Client: Which surface of the target does this nanobody cover? The target is a DUF2190 family protein from Burkholderiaceae.

Target sequence: MKNYIQDGDILTVTLAKDVNSGDLVLLGSSKTPAVAYGSYAANVPGEYALDGVFELPAVAADAAIVGDAAYFDVAAGTVTAKADGNTPVGIYADVKRANVGVARVRLLRTQ

Starting nanobody: DVQLVESGGGLVQPGGSLRLSCAASGFTSSIYIMGWFRQAPGKEREFIGAINVSNGSTYYEVSEKGRFTISRDNSKNTLYLQMNSLRPEDTAVYYCAALARIGIFRYKEYWGQGTLVTVSS

In silico complex, binder last:
Amino acid sequence: MKNYIQDGDILTVTLAKDVNSGDLVLLGSSKTPAVAYGSYAANVPGEYALDGVFELPAVAADAAIVGDAAYFDVAAGTVTAKADGNTPVGIYADVKRANVGVARVRLLRTQ
Amino acid sequence: DVQLVESGGGLVQPGGSLRLSCAASGFTSSIYIMGWFRQAPGKEREFIGAINVSNGSTYYEVSEKGRFTISRDNSKNTLYLQMNSLRPEDTAVYYCAALARIGIFRYKEYWGQGTLVTVSS
Repeated sequence: MKNYIQDGDILTVTLAKDVNSGDLVLLGSSKTPAVAYGSYAANVPGEYALDGVFELPAVAADAAIVGDAAYFDVAAGTVTAKADGNTPVGIYADVKRANVGVARVRLLRTQ
Repeated sequence: DVQLVESGGGLVQPGGSLRLSCAASGFTSSIYIMGWFRQAPGKEREFIGAINVSNGSTYYEVSEKGRFTISRDNSKNTLYLQMNSLRPEDTAVYYCAALARIGIFRYKEYWGQGTLVTVSS
């Protein structure tokens, strides 16, 4: 099997910015959501998860139930329930109660 | 750990202004977001707004028509809430909160003890 490189759940990516462990980033023109496994300086290769359920910073006021669409506000660095001006990144994987600063998000699959 | 101390609360007349401060100390390099909440008597705590520490971006829950502004002193780990055109309905205990990264994929919320703002004639 000479064309197998690695499992598609994790990619090695080099970004032109510093990244902290647990940061959500949007890869490429498709804005594919990925979560950093470690802290990486700009221009250093790093490992990013493309699949899974993650605890991410979230807009405290938002409430959601399991399966509601989750979006990412790049400027704020937070998951939001508001679609307008934000990038889809997956679904809420657990109930998100209002006035809680984190949410559990299952990352958007490419299917 | 992170410690948060609010100050600047007090009695103010309707239409007045007040600036609240929140000083962060301890392991402040872990802080990702800082924000303000308030709790009026007999009501649930409500989110006002927050700032992303790394890029200075702000976001607000309540459409107070620009009456409240959040800012941060990048040299002193101090969060501010500027409140203008205050109304009796703004009477509440105001809380500073910080969301800190405490491990891979793990966050913890830290809270101040609150500062009372009373808007009354």

Consultant: It covers strands carrying the target's Val35, Phe54, Glu55, Pro57 and Val102, along with loops around Ser21, Ala60, Ala76 and Asn99. Numbering is sequential along each chain, with no antibody scheme. The structures and outcomes here are all computational, so each verdict comes from a prediction rather than an assay.

Client: Take the start as our working design. How would you characterise the effect of F105W?

Consultant: Very unfavourable: predicted binding suffers greatly. Phe105 in CDR3 rests against the target's Gly22, Val35, Tyr37 and Phe54. The mutant has no reliable pose, but tryptophan may fit that hydrophobic patch poorly.

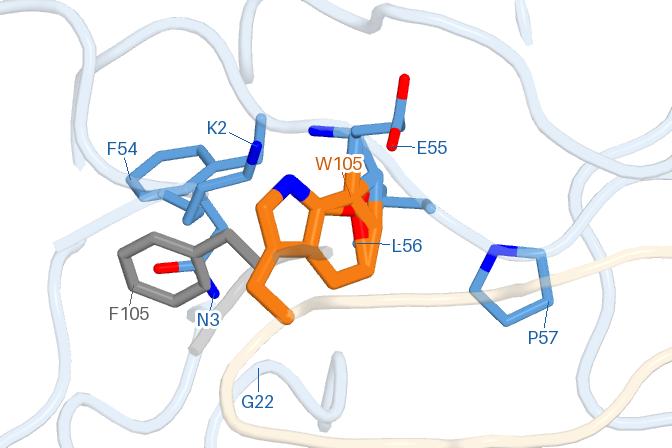
F105W near target Gly22, Phe54 and Glu55, with the old side chain gray, the new one orange and target residues blue. The close-ups each come from a single predicted structure, whose polar contacts are dashed; some don't hold up in repeat predictions, and the text doesn't count them.

Client: Is N52I with Y59L an upgrade?

Consultant: No, it's a large predicted downgrade. In CDR2, Asn52 hydrogen-bonds to the backbone of target Ala76, while Tyr59 lies against target Val59 and Ala76. Isoleucine cannot make that bond and leucine has less reach, but the pose is uncertain and either could be responsible.

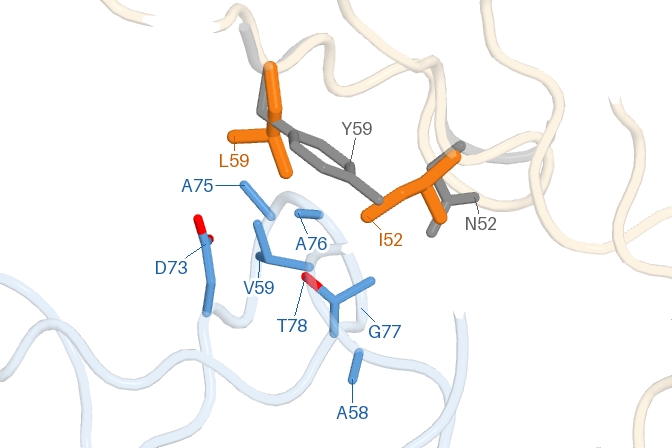
N52I and Y59L, laid onto the earlier pose, near target Val59 and Ala76.

Client: Does S57M leave the target bound more firmly?

Consultant: No, less firmly, by prediction. Ser57 in CDR2 hydrogen-bonds to the backbone of target Ala75. Methionine gives up the hydroxyl, perhaps without useful packing in return, though the model cannot place this mutant reliably.

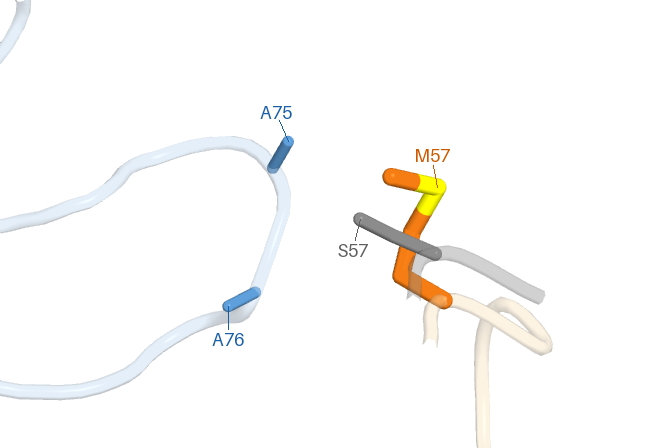
S57M beside target Ala75 and Ala76.

Client: What is the effect of Y59L with F105Y?

Consultant: Computed binding suffers badly. The pair removes a CDR2 ring beside target Ala76 and adds a CDR3 hydroxyl at the patch around target Val35. No dependable pose emerges to show which matters more.

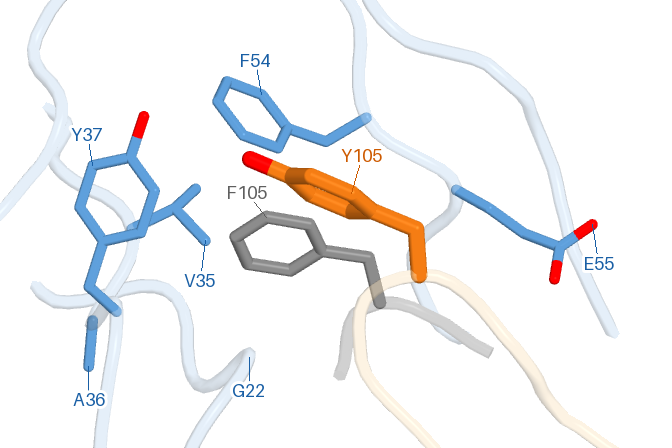
F105Y, laid onto the earlier pose, near target Val35, Tyr37 and Phe54.

Client: Is S57G an upgrade over the working design?

Consultant: No, it's a predicted downgrade. Glycine has no side chain to bond with target Ala75 and may loosen CDR2. That is an inference, since the mutant's placement is uncertain.

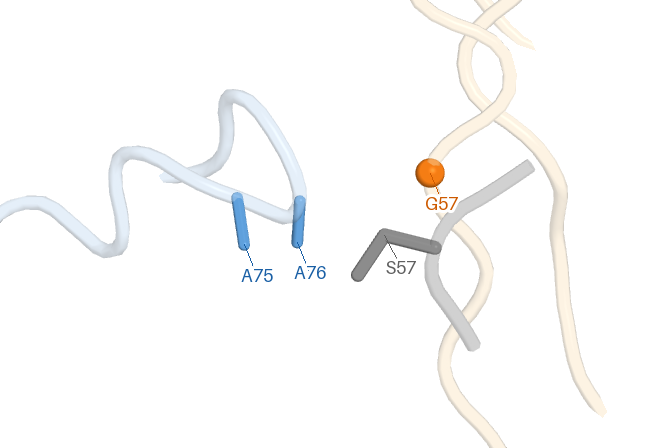
S57G beside target Ala75 and Ala76.

Client: I'm curious whether I33L with E109Q holds the target more firmly.

Consultant: Yes, more firmly in the model, and both enter the working design. In CDR1, Leu33 packs against target Thr78, which Ile33 only grazes. In CDR3, Gln109 keeps the hydrogen bond to the backbone of target Gly101 and adds one to that of Asn99, plausibly because an amide can donate to carbonyls. The binder's Leu99 also gains contact with Gly101, while its Ile104 eases off target Tyr37. Neither mutation can take sole credit.

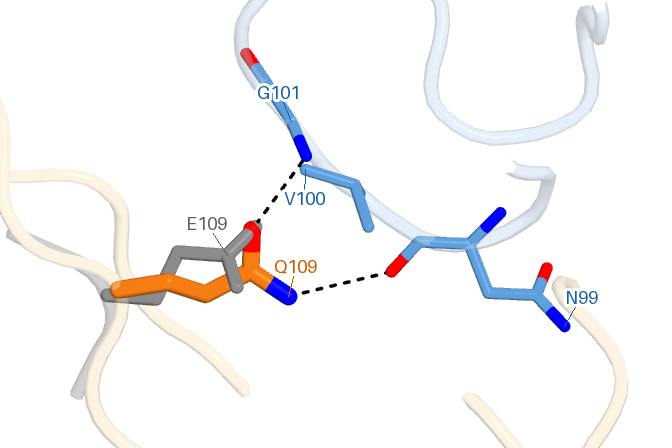
E109Q beside target Asn99, Val100 and Gly101.

Client: How would you characterise Y32R?

Consultant: Strongly unfavourable for predicted binding. Tyr32 in CDR1 lies against target Pro57 and Gly77 and hydrogen-bonds to the latter's backbone. Arginine yields no trustworthy pose; a flexible, charged chain probably substitutes poorly for a ring against proline.

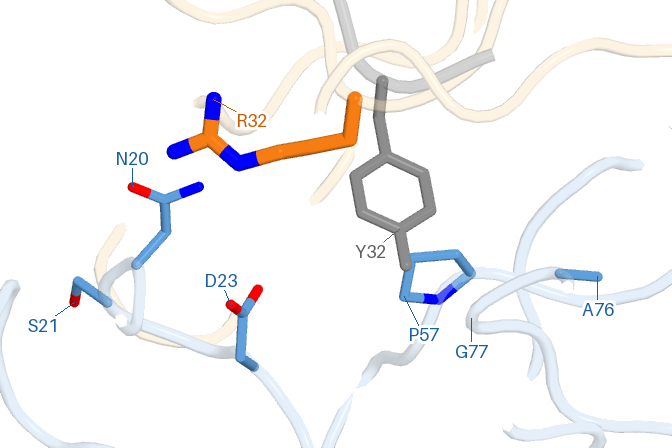
Y32R near target Asp23, Pro57 and Gly77.

Client: Would Y32I with I104G be an upgrade?

Consultant: No, a modelled downgrade. Ile32 still meets target Pro57 but loses both the packing and the hydrogen bond at Gly77. In CDR3, Ile104 only brushes target Ser21 and Tyr37, and glycine makes no lasting contact. The loss at Gly77 is a plausible cause, though it isn't isolated.

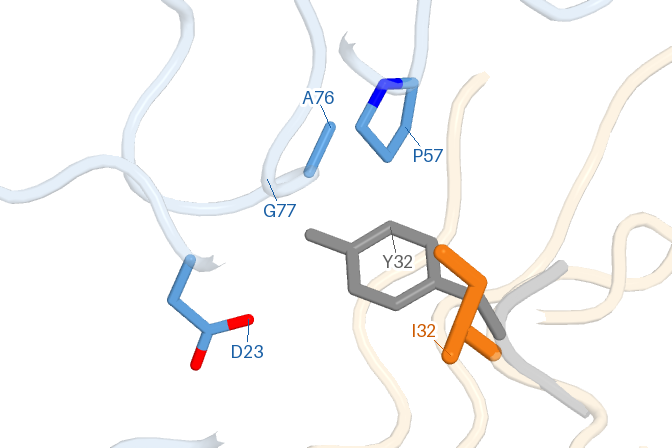
Y32I near target Pro57 and Gly77.

Client: Do I104L and F105Y together give a firmer hold?

Consultant: No, the predicted hold is far weaker, with no settled pose. The binder's Ile104 is peripheral, whereas its Phe105 sits against the hydrophobic patch. Both mutants containing F105Y fare badly, which casts suspicion on the hydroxyl, but each carries a second mutation.

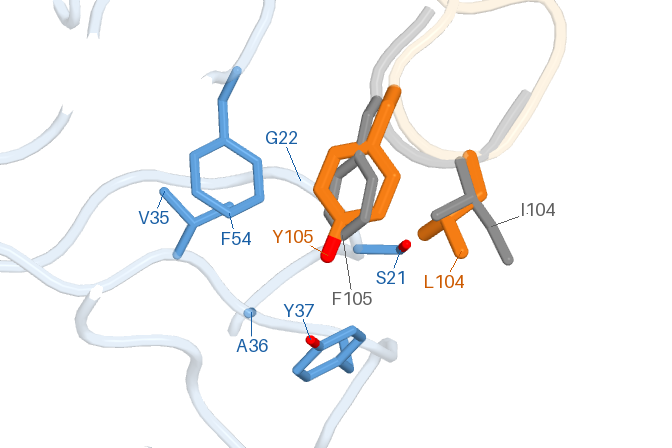
I104L and F105Y, laid onto the earlier pose, near target Ser21, Tyr37 and Phe54.

Client: What does Y107W do to binding?

Consultant: Predicted binding improves greatly, and Trp107 joins the working design. Tyr107 in CDR3 contacts target Glu55, Pro57 and Val102, and bonds to Glu55 through its own backbone. Tryptophan keeps those neighbours, and its side chain now bonds to the backbone of Glu55. The indole probably covers this surface more fully while offering a well-placed NH.

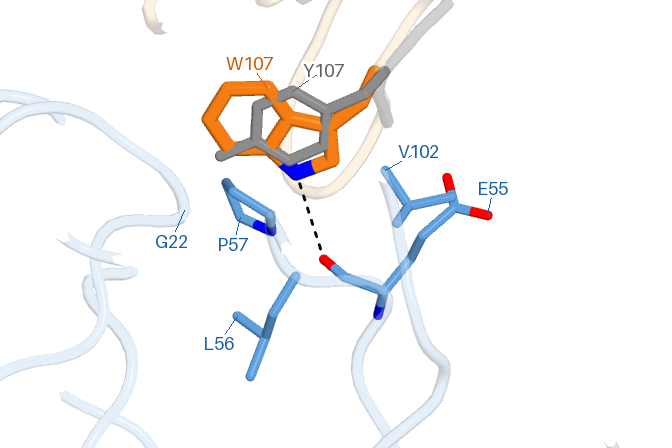
Y107W against target Glu55, Pro57 and Val102.

Client: Is L99F a step up?

Consultant: No, it's a steep step down in the predictions. Leu99 in CDR3 nestles against target Pro57, Gly101 and Val102. The mutant cannot be placed with confidence, and a rigid ring may be the wrong shape for that space.

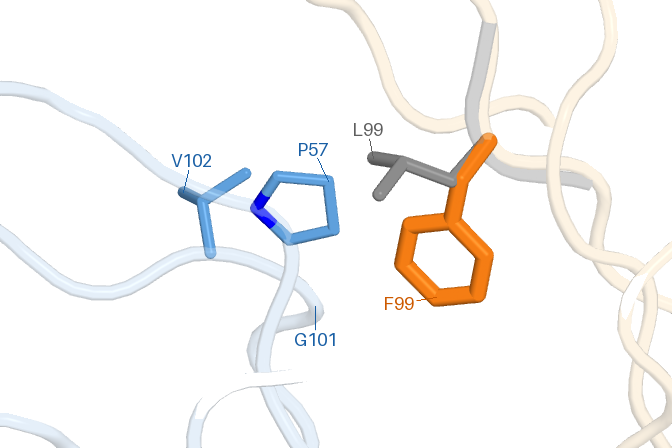
L99F, laid onto the earlier pose, near target Pro57, Gly101 and Val102.

Client: Does L33H leave the target more firmly bound?

Consultant: No, less firmly, as computed. Like leucine, His33 packs against target Thr78, and it even adds a hydrogen bond to the backbone of Ala76. The contacts don't explain the decline.

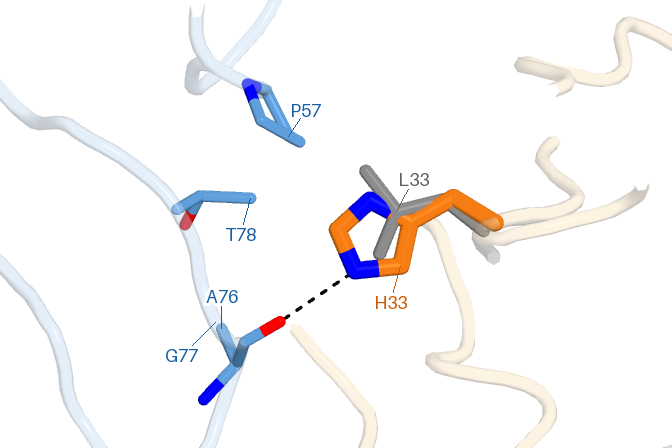
L33H near target Ala76 and Thr78.

Client: How would you describe the effect of F105H?

Consultant: Very unfavourable for modelled binding, and the pose is unresolved. Histidine is smaller and more polar than phenylalanine, so it probably suits target Val35 and Phe54 less well. Alongside F105W, this suggests that the patch needs more than just any aromatic ring.

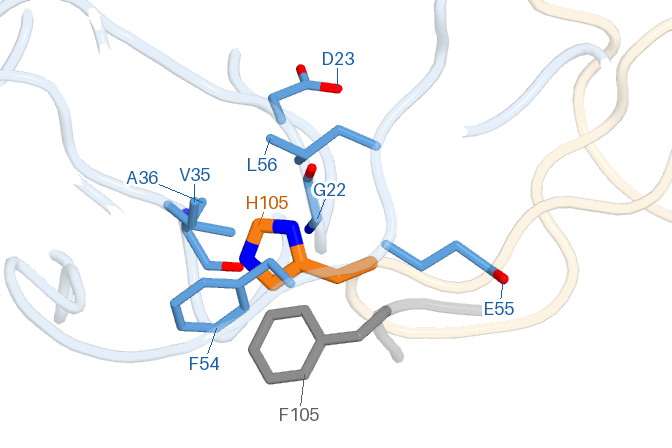
F105H, laid onto the earlier pose, near target Gly22, Val35 and Phe54.

Client: Is S57D with Q109P an upgrade?

Consultant: No, it's a major predicted downgrade, without a reliable pose. Ser57 now only skims target Ala75 and Ala76, and aspartate would put a charge beside them. Proline removes the amide that bonds to target Asn99 and Gly101, and it constrains CDR3. Either could hurt.

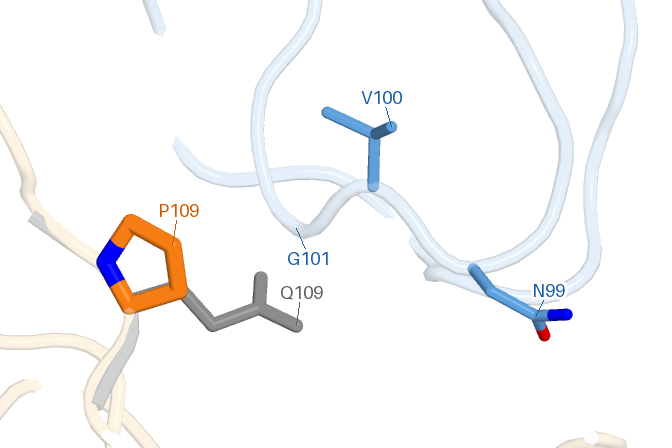
Q109P, laid onto the earlier pose, beside target Asn99 and Gly101.

Client: I wonder whether Y32V with I104K makes binding firmer.

Consultant: No, it's expected to be much less firm. Valine lacks the ring and hydroxyl that Tyr32 presents to target Pro57 and Gly77, while lysine brings charge near target Ser21 and Tyr37. The new contacts are uncertain, and the two effects can't be separated.

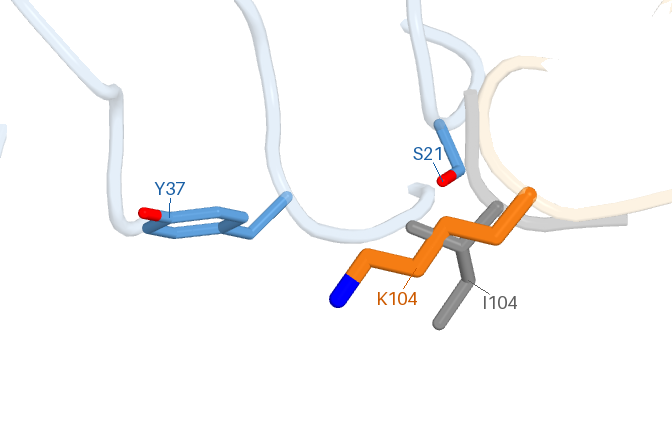
I104K near target Ser21 and Tyr37.

Client: What is the effect of R101S?

Consultant: Unfavourable: predicted binding suffers. Arg101 in CDR3 forms a salt bridge with target Asp23 and a hydrogen bond to the backbone of Ser21. Serine, short and neutral, keeps neither. The binder's Trp107 gains a bond from its backbone to target Glu55, apparently too little to compensate.

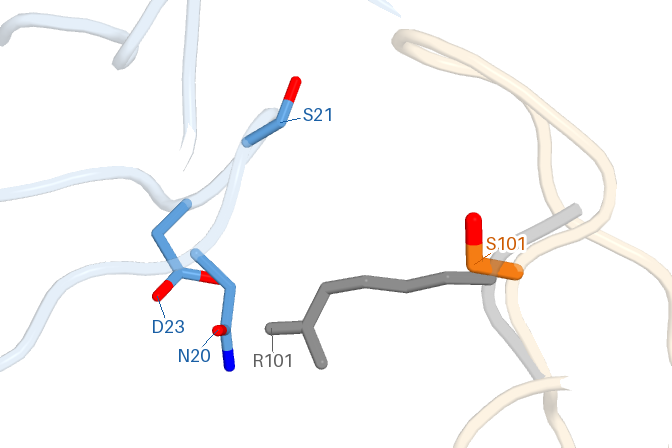
R101S near target Asn20, Ser21 and Asp23.

Client: Is L33I with S57Y an upgrade over the working design?

Consultant: Yes, it's a predicted upgrade, and both are kept. Position 33 returns to isoleucine and loosens its contact with target Thr78, while Tyr57 packs against target Ala75 and Ala76, which serine hardly reaches. A flat ring over small alanines is a plausible gain, although the tyrosine isn't tested alone.

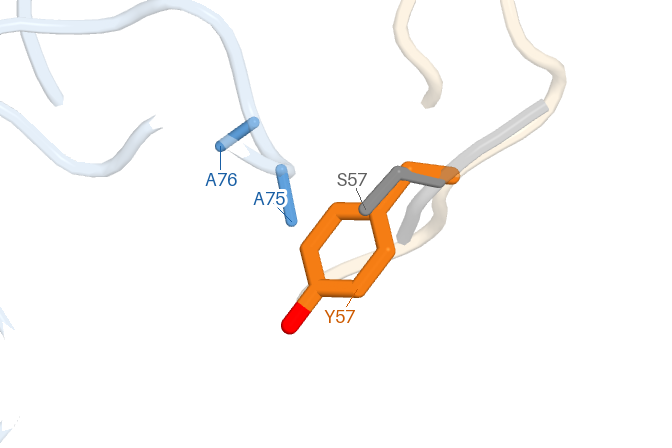
S57Y beside target Ala75 and Ala76.

Client: Does L99I with R106G hold the target more firmly?

Consultant: No, far less firmly in the model. Ile99 retains target Gly101 but loses Pro57 and Val102, and Gly106 gives up arginine's faint contact with target Glu55. The binder's Trp107 also stops packing against Glu55 and Val102, and its Gln109 loses the bond to target Asn99. Altered branching, added flexibility or both may shift CDR3.

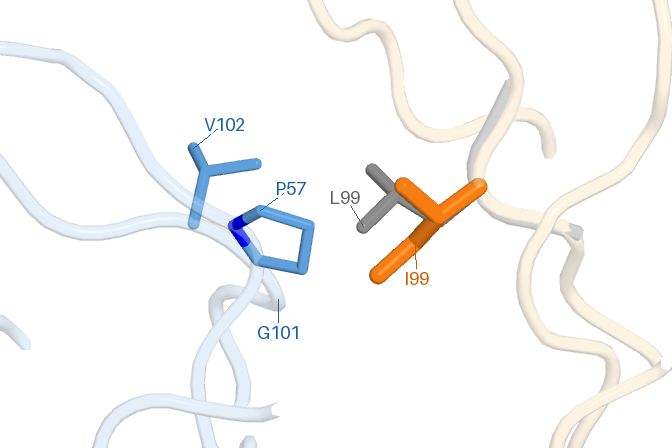
L99I near target Pro57, Gly101 and Val102.

Client: How would you characterise Y32F with N52W?

Consultant: Strongly unfavourable for computed binding, with no convincing pose. Phenylalanine lacks the hydroxyl for bonding to the backbone of target Gly77, and tryptophan puts bulk where Asn52 bonds to that of Ala76. Either change might account for it.

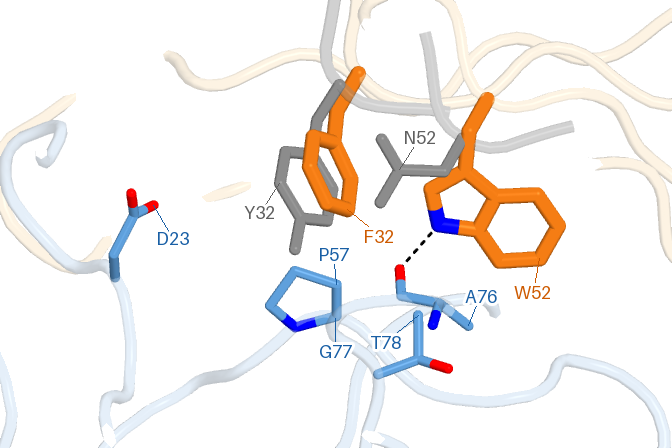
Y32F and N52W near target Pro57, Ala76 and Gly77.

Client: Which design ranks best overall?

Consultant: The one carrying S57Y, Y107W and E109Q, with isoleucine back at position 33. It ranks far above the start, and its interface is predicted with confidence.

Its sequence: DVQLVESGGGLVQPGGSLRLSCAASGFTSSIYIMGWFRQAPGKEREFIGAINVSNGYTYYEVSEKGRFTISRDNSKNTLYLQMNSLRPEDTAVYYCAALARIGIFRWKQYWGQGTLVTVSS

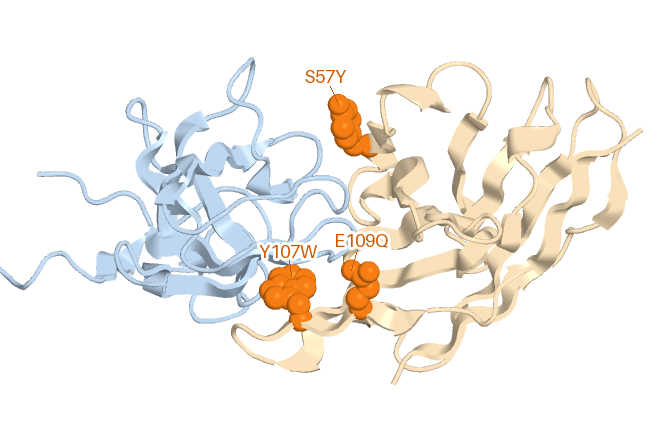
The whole final complex, with the target pale blue, the binder pale orange and the side chains that differ from the start as orange spheres.

Client: So what does this target want from a binder?

Consultant: The predictions favour closely fitted hydrophobic side chains in CDR3: Phe105 on the target's Val35, Tyr37 and Phe54, and Leu99 and Trp107 over its Pro57 and Val102. The binder's Arg101 supplies a long, positive partner for target Asp23.

Around these, they favour hydrogen bonds to the target's backbone, from the binder's Tyr32 to Gly77, Asn52 to Ala76, Trp107 to Glu55, and Gln109 to Asn99 and Gly101. The binder's Tyr57 and Tyr59 add rings against the loop at target Ala76. Support for Asn52, Tyr57, Tyr59 and Gln109 comes only from paired mutations, and the framework contacts of Phe37, Arg45 and Phe47 are untested.

The predictions argue against tryptophan or histidine at binder position 105, phenylalanine at 99, arginine at 32, histidine at 33, serine at 101, and methionine or glycine at 57. Extra bulk or an extra hydrogen bond seems to help only where it fits the local surface.